Client: My target is an EfeO-type cupredoxin-like domain-containing protein from Candidatus Magasanikbacteria, or possibly one domain of it: MPSVSDVFAKAPQTSSTAPKNVLNEQGKQIVTMTAKGFQYTLTSAATIKAGVPTTLIVDDQGIQGCGIFLASRGLIDSFVELKLGKNTIDLGTPKAGTYKITCSMGMVAPVTLHIQ

The starting binder is an antibody Fv: VH: DVQLQESGPSLVKPSQTLSLTCSVTGDSSPYNLWSWIRKFPGNRLEYMGFVYAGSDTYYNPSLKSRISITRDTSKNQYYLDLNSVTTEDTATYYCANERKNYWGQGTLVTVSA VL: DIVLTQSPATLSVTPGNSVSLSCRASQSVLRLLHWYQQKSHESPRLLIKYASRRVSGIPSRFSGSGSGTDFTLSINSVETEDFGMYFCQQGLGKLKTFGGGTKLEIK

Folding the sequences together gives this model.
């Protein structure tokens, strides 16, 4: 127990199964993540469907530094300045590909989305 | 309405530990980051470090061997300890949450024999 | 450490005139540069965040510009209440640093 993973696995990485894709009542694909300190943490599935209207929800729990300005080449034009609490970002209908969500200076480890 | 209040001794002798408390009312969010910042005579500001309400901490490397920032979330209080002080530690000490623009009024601590 | 160099150290101005204060960073801080005013015996007062965004309640005579390494705080038509210290602060990483300050004083 003190060992691992935990038991509790739920988080992001441990042995566990991949998180499920989430669709809202209108059939939009929802990607969720948290932003805290100097980290982004994906809280929904890392693999999502291409060609589906998609919304990114970022819960800013006190992100600092470069991470305040969230960016993703190919998914977001320019950047989004996060506000404390819920941020809703329209990703449109993304094409298949592998995309990273980060900030431009590398101060936040990238979160990777696989869209296929 | 959010208030931050620094408290502690106004005079500390060299080689002792300077200990201050930041008492916060009006915001107990676990996502707050509480910083300690000091202003020296001559108007130079120095960022000392922070603690998240969730216990992650960071210390300015120039102070790392001497500084400790801790918390008691049940009291919503955040503590600064600075060991082995010298007269060069004479300053006004502030607690703050910069992202939310909360600042305490500051407390002057003089280090003198 | 990211060093912020403010100039001039002291700026004497007659009320009604306009001034510009400079802050230069030793490496890019993107737009994560903030301006504070501090009058005697008061806590720092945030004027401008993210290089150019005026904080709610700050008079429009204050404006900020710049990105990367060179930043300017401008005060149009200085008023007597504006005299005091001005500091830039960068918040790119965990270690936040401040400039040495510019003292704005009456000429």
């Amino acid at each position: 127990m003190p060992s691992v993973s935990d038991v509790f696995a739920k988080a992001p990485q441990t042995s566990s199964t991949a998180p499920k894709n989430v669709l809202n009542e209108q059939g939009k694909q929802i990607v969720t993540m948290t932003a805290k300190g100097f980290q982004y943490t994906l809280t929904s599935a890392a693999t999502i469907k291409a060609g589906v209207p998609t919304t990114l929800i970022v819960d800013d729990q006190g992100i600092q530094g470069c991470g305040i300005f969230l960016a993703s080449r190919g998914l977001i034009d320019s950047f989004v300045e996060l506000k404390l609490g819920k941020n809703t970002i329209d990703l449109g209908t993304p094409k298949a590909g592998t995309y990273k969500i980060t900030c431009s200076m590398g101060m936040v480890a990238p979160v990777t989305l696989h869209i296929q | 309405d959010v208030q931050l209040q620094e408290s502690g001794p106004s005079l500390v002798k060299p080689s002792q530990t300077l200990s201050l408390t930041c008492s916060v009312t009006g915001d107990s969010s676990p996502y707050n980051l509480w910083s300690w910042i000091r202003k020296f005579p001559g108007n130079r500001l120095e960022y000392m470090g922070f603690v998240y309400a969730g216990s992650d901490t960071y210390y300015n490397p120039s102070l790392k061997s001497r500084i400790s920032i801790t918390r008691d979330t049940s009291k919503n209080q955040y503590y600064l300890d600075l060991n082995s002080v010298t007269t060069e530690d004479t300053a006004t000490y502030y607690c703050a949450n910069e992202r939310k623009n909360y600042w305490g009024q500051g407390t002057l601590v003089t280090v003198s024999a | 450490d990211i060093v912020l160099t403010q100039s001039p150290a002291t700026l004497s101005v007659t009320p009604g005139n306009s001034v510009s204060l400079s802050c230069r960073a030793s490496q890019s801080v993107l737009r994560l540069l903030h301006w504070y005013q501090q009058k005697s015996h008061e806590s720092p007062r945030l004027l401008i965040k993210y290089a150019s965004r005026r904080v709610s309640g700050i008079p429009s005579r204050f404006s900020g510009s710049g990105s990367g390494t060179d930043f300017t705080l401008s005060i149009n038509s200085v008023e007597t209440e504006d005299f005091g210290m001005y500091f830039c602060q960068q918040g790119l990483g965990k270690l936040k640093t401040f400039g040495g300050g510019t003292k704005l004083e009456i000429k």

What is the site like?

Consultant: Mostly loops, mixing the target's hydrophobic Phe38, Phe69, Leu84 and Met105 with its charged Lys36, Asp60 and Glu81. The heavy chain sits around target residues 60 to 64, and the light chain reaches Phe38, Phe69 and Met105. Numbering is sequential along each chain, rather than by an antibody scheme. All structures and mutation effects here are computed, not measured.

Client: What does light Lys94Glu do?

Consultant: Predicted affinity decreases, so the start remains our baseline. Either side chain at this CDR-L3 position rests against target Phe38. Farther away, heavy Tyr52 loses its hydrogen bond to the target Gly62 backbone, and heavy Tyr31 and Leu33 change partners, so the cost may be indirect.

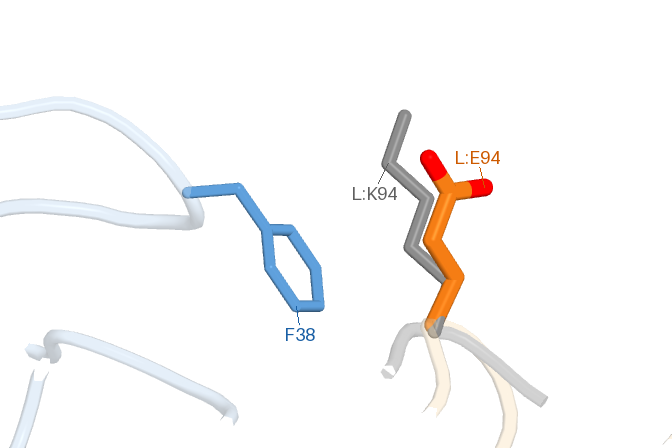
Light Lys94Glu beside target Phe38, with the old side chain gray, the new one orange and target residues blue. These views use one predicted model apiece and draw its polar contacts as dashes; some don't hold up in repeat predictions, and the text doesn't count them.

Client: And light Arg31Phe?

Consultant: It is predicted to bind better and becomes the baseline. The CDR-L1 arginine has no consistent partner, whereas phenylalanine lies against target Phe69. Pairing the rings plausibly buries more nonpolar surface.

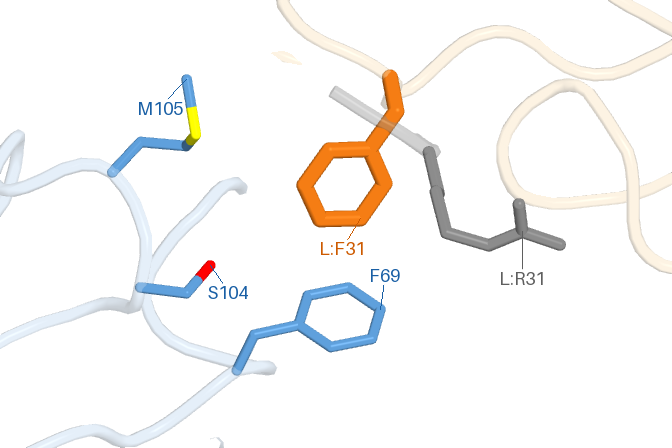
Light Arg31Phe with target Phe69, Ser104 and Met105.

Client: How about heavy Arg99Asn/light Gly93Trp?

Consultant: The calculation strongly disfavors it, and neither mutation stays. Heavy Arg99, in CDR-H3, forms a salt bridge with target Asp60, hydrogen bonds to the target backbone at Ile63 and Leu82, and leans on target Ile68 and Leu84. Light Gly93 only grazes the target. The mutant has no reliable pose. Asparagine is probably too short to substitute, and lacks the charge, though the tryptophan may also contribute.

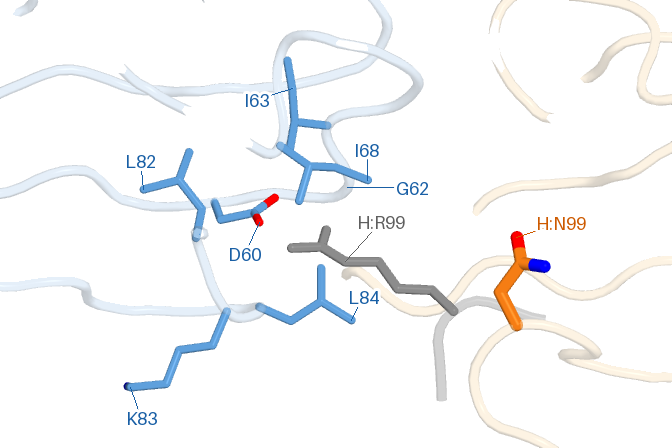
Heavy Arg99Asn laid onto the earlier pose, near target Asp60, Ile63 and Leu82.

Client: What happens with heavy Tyr31Phe/light Gly91Asn?

Consultant: It underperforms in silico and is dropped. Without its hydroxyl, the CDR-H1 ring cannot hydrogen bond to target Asp59; it keeps target Gln61 but leaves Gly85. Heavy Tyr52 also loses its bond to target Gly62. Light residue 91 just brushes target Gly65 either way, and the two mutations' effects cannot be separated.

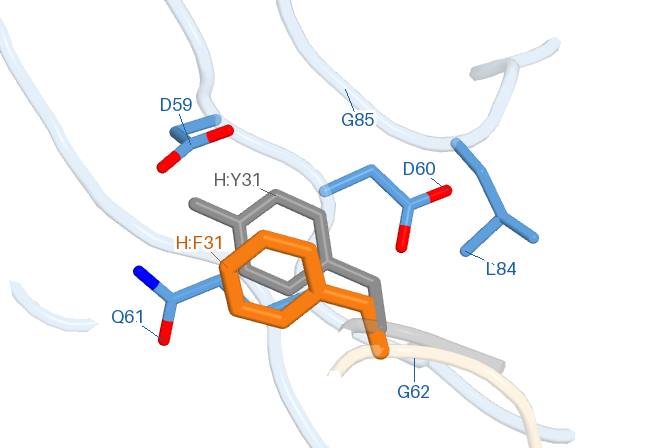
Heavy Tyr31Phe with target Asp59, Gln61 and Gly85.

Client: Light Tyr50Asp?

Consultant: The predicted effect is negative, so tyrosine stays. This CDR-L2 ring packs against target Phe69. Aspartate gives that up and brings a negative charge near target Glu81, probably adding repulsion.

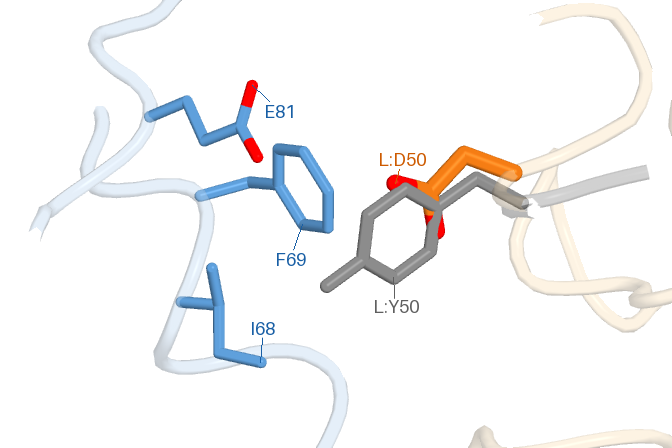
Light Tyr50Asp with target Ile68, Phe69 and Glu81.

Client: What about light Leu92Ala/Lys94Glu?

Consultant: Predicted affinity increases, and both are carried forward. Light residue 92 only skims the target before and after, while Glu94 keeps the contact with target Phe38. Heavy Tyr31 and Leu33 gain target Leu84, and heavy Tyr52 loses its bond to target Gly62. Similar shifts accompany Lys94Glu alone, which is disfavored on the starting design, so contacts do not explain the gain. The smaller alanine may help the loop settle, but the baseline now also has light Phe31.

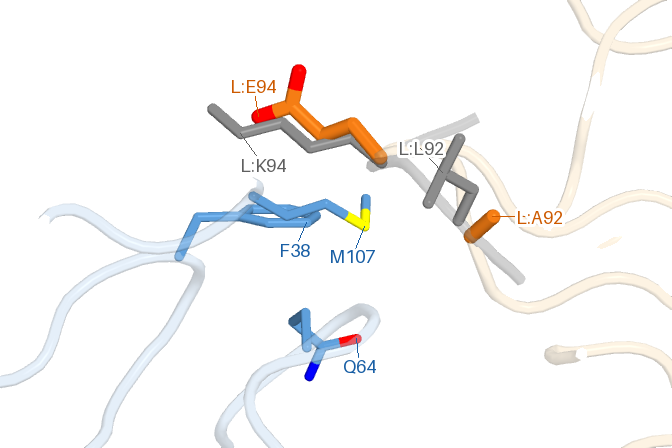
Light Leu92Ala/Lys94Glu with target Phe38, Gln64 and Met107.

Client: And heavy Leu33Asn/Arg99Phe/Lys100Ser?

Consultant: This mutant is predicted to bind far worse and is discarded. In the baseline, heavy Leu33 touches target Gly62 and Leu84, heavy Lys100 hardly reaches the target, and heavy Arg99 holds its polar network. The mutant cannot be placed with confidence. Losing that network is a likely cause, though the mutations arrive together.

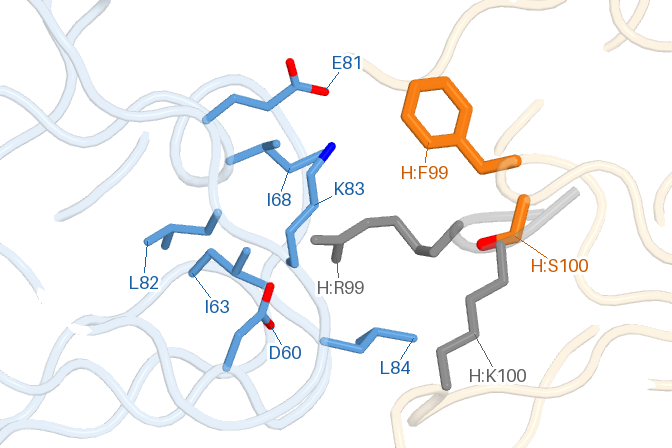
Heavy Arg99Phe/Lys100Ser laid onto the earlier pose, near target Asp60, Ile68 and Leu84.

Client: What does heavy Arg99Trp do alone?

Consultant: Predicted affinity decreases sharply, so arginine stays. Again no dependable pose emerges, and here this position alone is responsible. Tryptophan offers bulk, but apparently that cannot replace a charged group that engages both target Asp60 and backbone carbonyls.

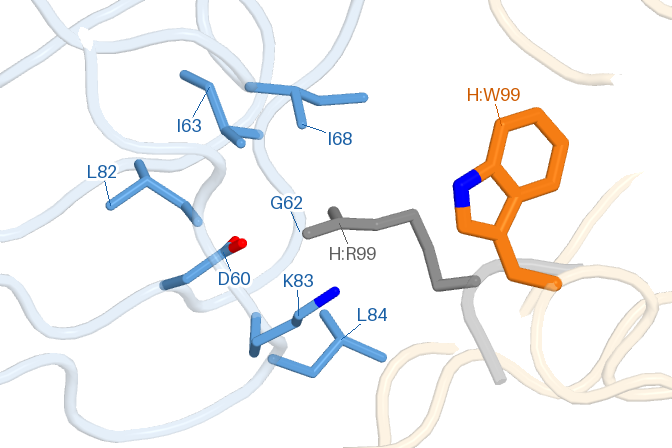
Heavy Arg99Trp laid onto the earlier pose, near target Asp60, Ile63 and Leu82.

Client: Heavy Phe50Leu/Arg99Ile?

Consultant: It underperforms by a wide margin in silico, leaving the baseline unchanged. Heavy residue 50, in CDR-H2, only grazes target Gln64 in either form. Isoleucine keeps none of arginine's contacts, even the hydrophobic ones, which probably explains most of the loss. Light Ala92 gains target Met105, but other packing disappears.

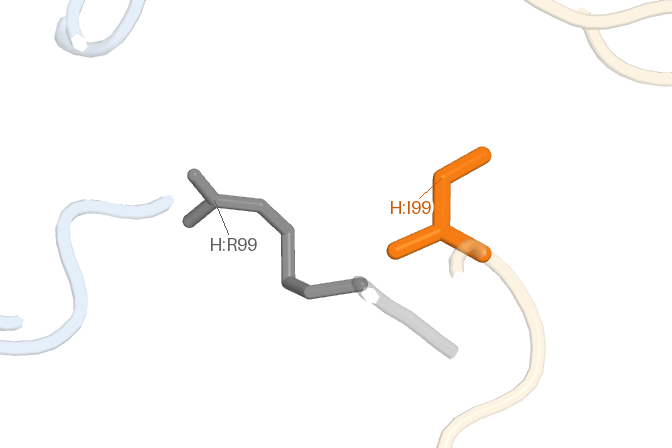
Heavy Arg99Ile, with the old binder laid onto the new pose.

Client: And heavy Arg99Ser?

Consultant: The predicted effect is strongly negative, and it is not kept. Serine finds no stable partner and the binder shifts, with heavy Tyr52 leaving target Lys36 for Gln61 and Leu84. This suggests the arginine also fixes the antibody's placement.

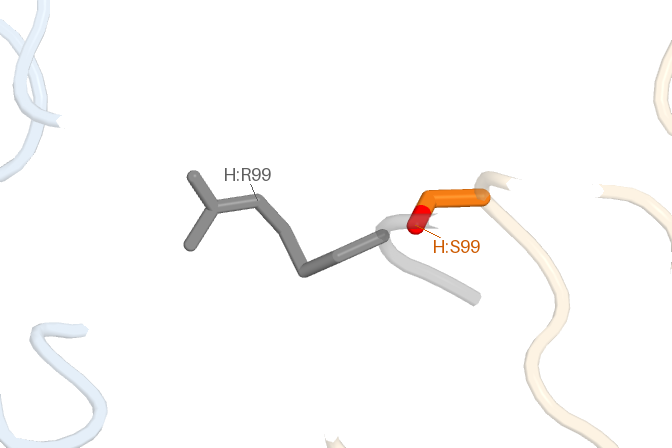
Heavy Arg99Ser, with the old binder superimposed on the new pose.

Client: How does light Gly91Asp fare?

Consultant: The calculation disfavors it, so glycine remains. Both residues make only glancing contact with target Gly65, which leaves the result unexplained. CDR-L3 may benefit from glycine's small size or flexibility on this baseline.

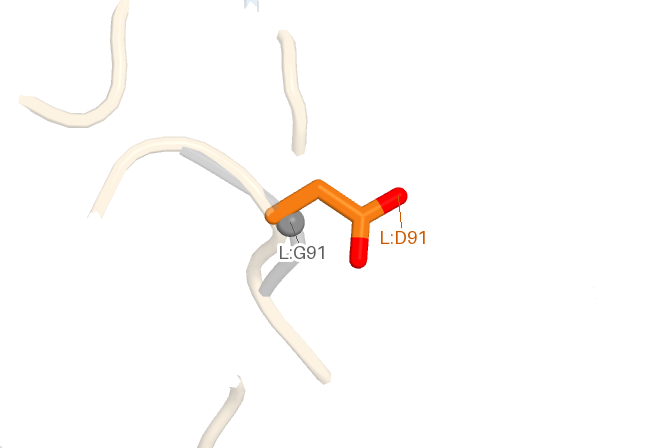
A close-up of light Gly91Asp.

Client: What about heavy Gly54Asp/light Gly93Ser?

Consultant: It outperforms the baseline in silico and replaces it. Heavy residue 54, in CDR-H2, goes from having no regular partner to a salt bridge with target Lys36. Light residue 93 still only brushes target Phe38. The charge pair is the likelier explanation, although neither mutation appears alone.

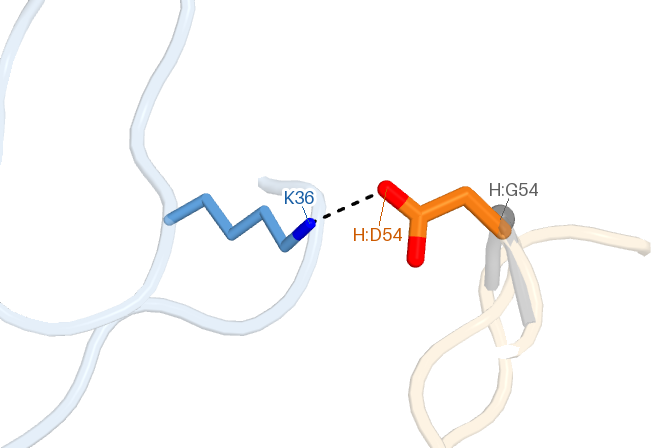
Heavy Gly54Asp with target Lys36.

Client: Heavy Leu33Val/light Lys96Phe?

Consultant: It is predicted to bind worse, and the baseline stands. The shorter valine keeps target Gly62 but no longer reaches Leu84. In CDR-L3, phenylalanine trades lysine's hydrogen bond to target Gln64 for packing against it, while heavy Tyr52 picks up a bond to that glutamine. Either mutation could carry the cost.

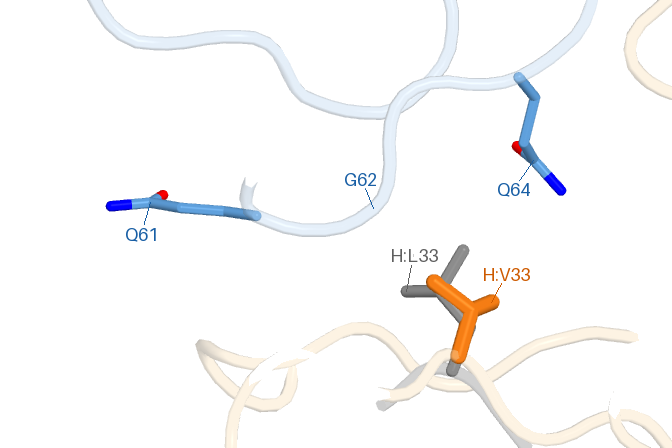
Heavy Leu33Val near target Gln61, Gly62 and Gln64, with the old binder laid onto the new pose.

Client: And heavy Tyr58His/light Leu32His/light Lys96Phe?

Consultant: The calculation favors it, making it the baseline. Heavy His58 meets target Phe38, where tyrosine has no lasting contact. Light Leu32 touches target Gly65 and Cys66; histidine keeps Cys66, adds target Phe69 and Met105, and hydrogen bonds to target Ser104. A polar ring seems suited to that mixed surface. Light Phe96 gives up lysine's bond to target Gln64 and rests on Gly65, while heavy Tyr52 gains a bond to the target Gly37 backbone. No single mutation can take the credit.

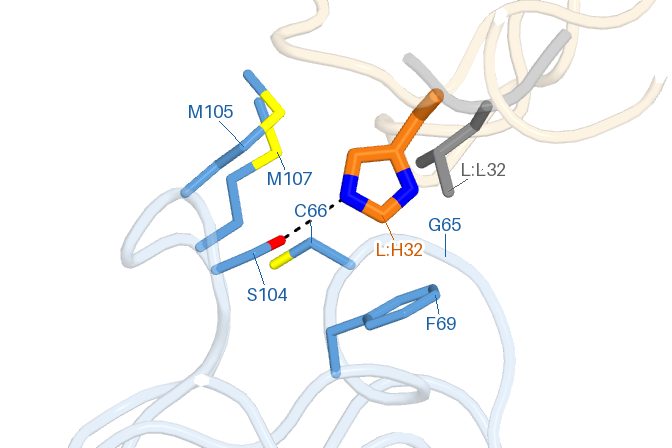
Light Leu32His with target Cys66, Phe69, Ser104 and Met105.

Client: What does heavy Tyr52Asp/light Gly91Asp do?

Consultant: Predicted affinity is about unchanged, so the baseline stays. Heavy residue 52 exchanges its packing and its backbone hydrogen bonds at target Gly37 and Gly62 for a salt bridge with target Lys36. Light Asp91 now presses on target Gly65, but light Ala92 loses a backbone bond to target Cys66. Gains and losses may cancel.

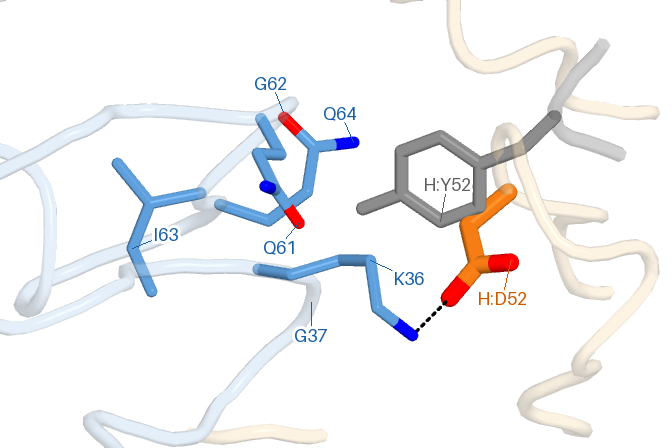
Heavy Tyr52Asp with target Lys36, Gly37 and Gly62.

Client: Which design is best overall?

Consultant: The one with heavy Gly54Asp/Tyr58His and light Arg31Phe/Leu32His/Leu92Ala/Gly93Ser/Lys94Glu/Lys96Phe. It has a confidently modelled interface and is predicted to bind far better than the start: VH: DVQLQESGPSLVKPSQTLSLTCSVTGDSSPYNLWSWIRKFPGNRLEYMGFVYADSDTHYNPSLKSRISITRDTSKNQYYLDLNSVTTEDTATYYCANERKNYWGQGTLVTVSA VL: DIVLTQSPATLSVTPGNSVSLSCRASQSVLFHLHWYQQKSHESPRLLIKYASRRVSGIPSRFSGSGSGTDFTLSINSVETEDFGMYFCQQGASELFTFGGGTKLEIK

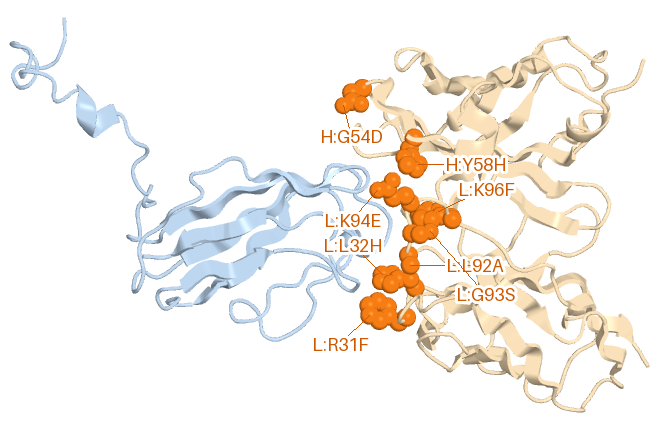
The final complex, with the target pale blue, the binder pale orange and side chains that differ from the start as orange spheres.

Client: So what does this target want from a binder?

Consultant: Above all, the predictions favor arginine at heavy 99, reaching target Asp60 and the nearby backbone. Every mutant replacing it, whether with an aromatic, aliphatic or small polar residue, is strongly disfavored.

Around target Phe69, they favor rings: light Phe31 and Tyr50, each supported by a single mutation, and light His32, favored in combination. They also suggest matching charges, with heavy Asp54 and Asp56 at target Lys36 and light Arg53 at target Glu81. Heavy Tyr31 and Leu33 are worth keeping on weaker evidence, while heavy Tyr52 may be replaceable.

Avoid an acid at light 50, near target Glu81, and expect no benefit from asparagine or aspartate at light 91. Judge light Glu94 and Phe96 in context, since each appears in both a favored and a disfavored mutant.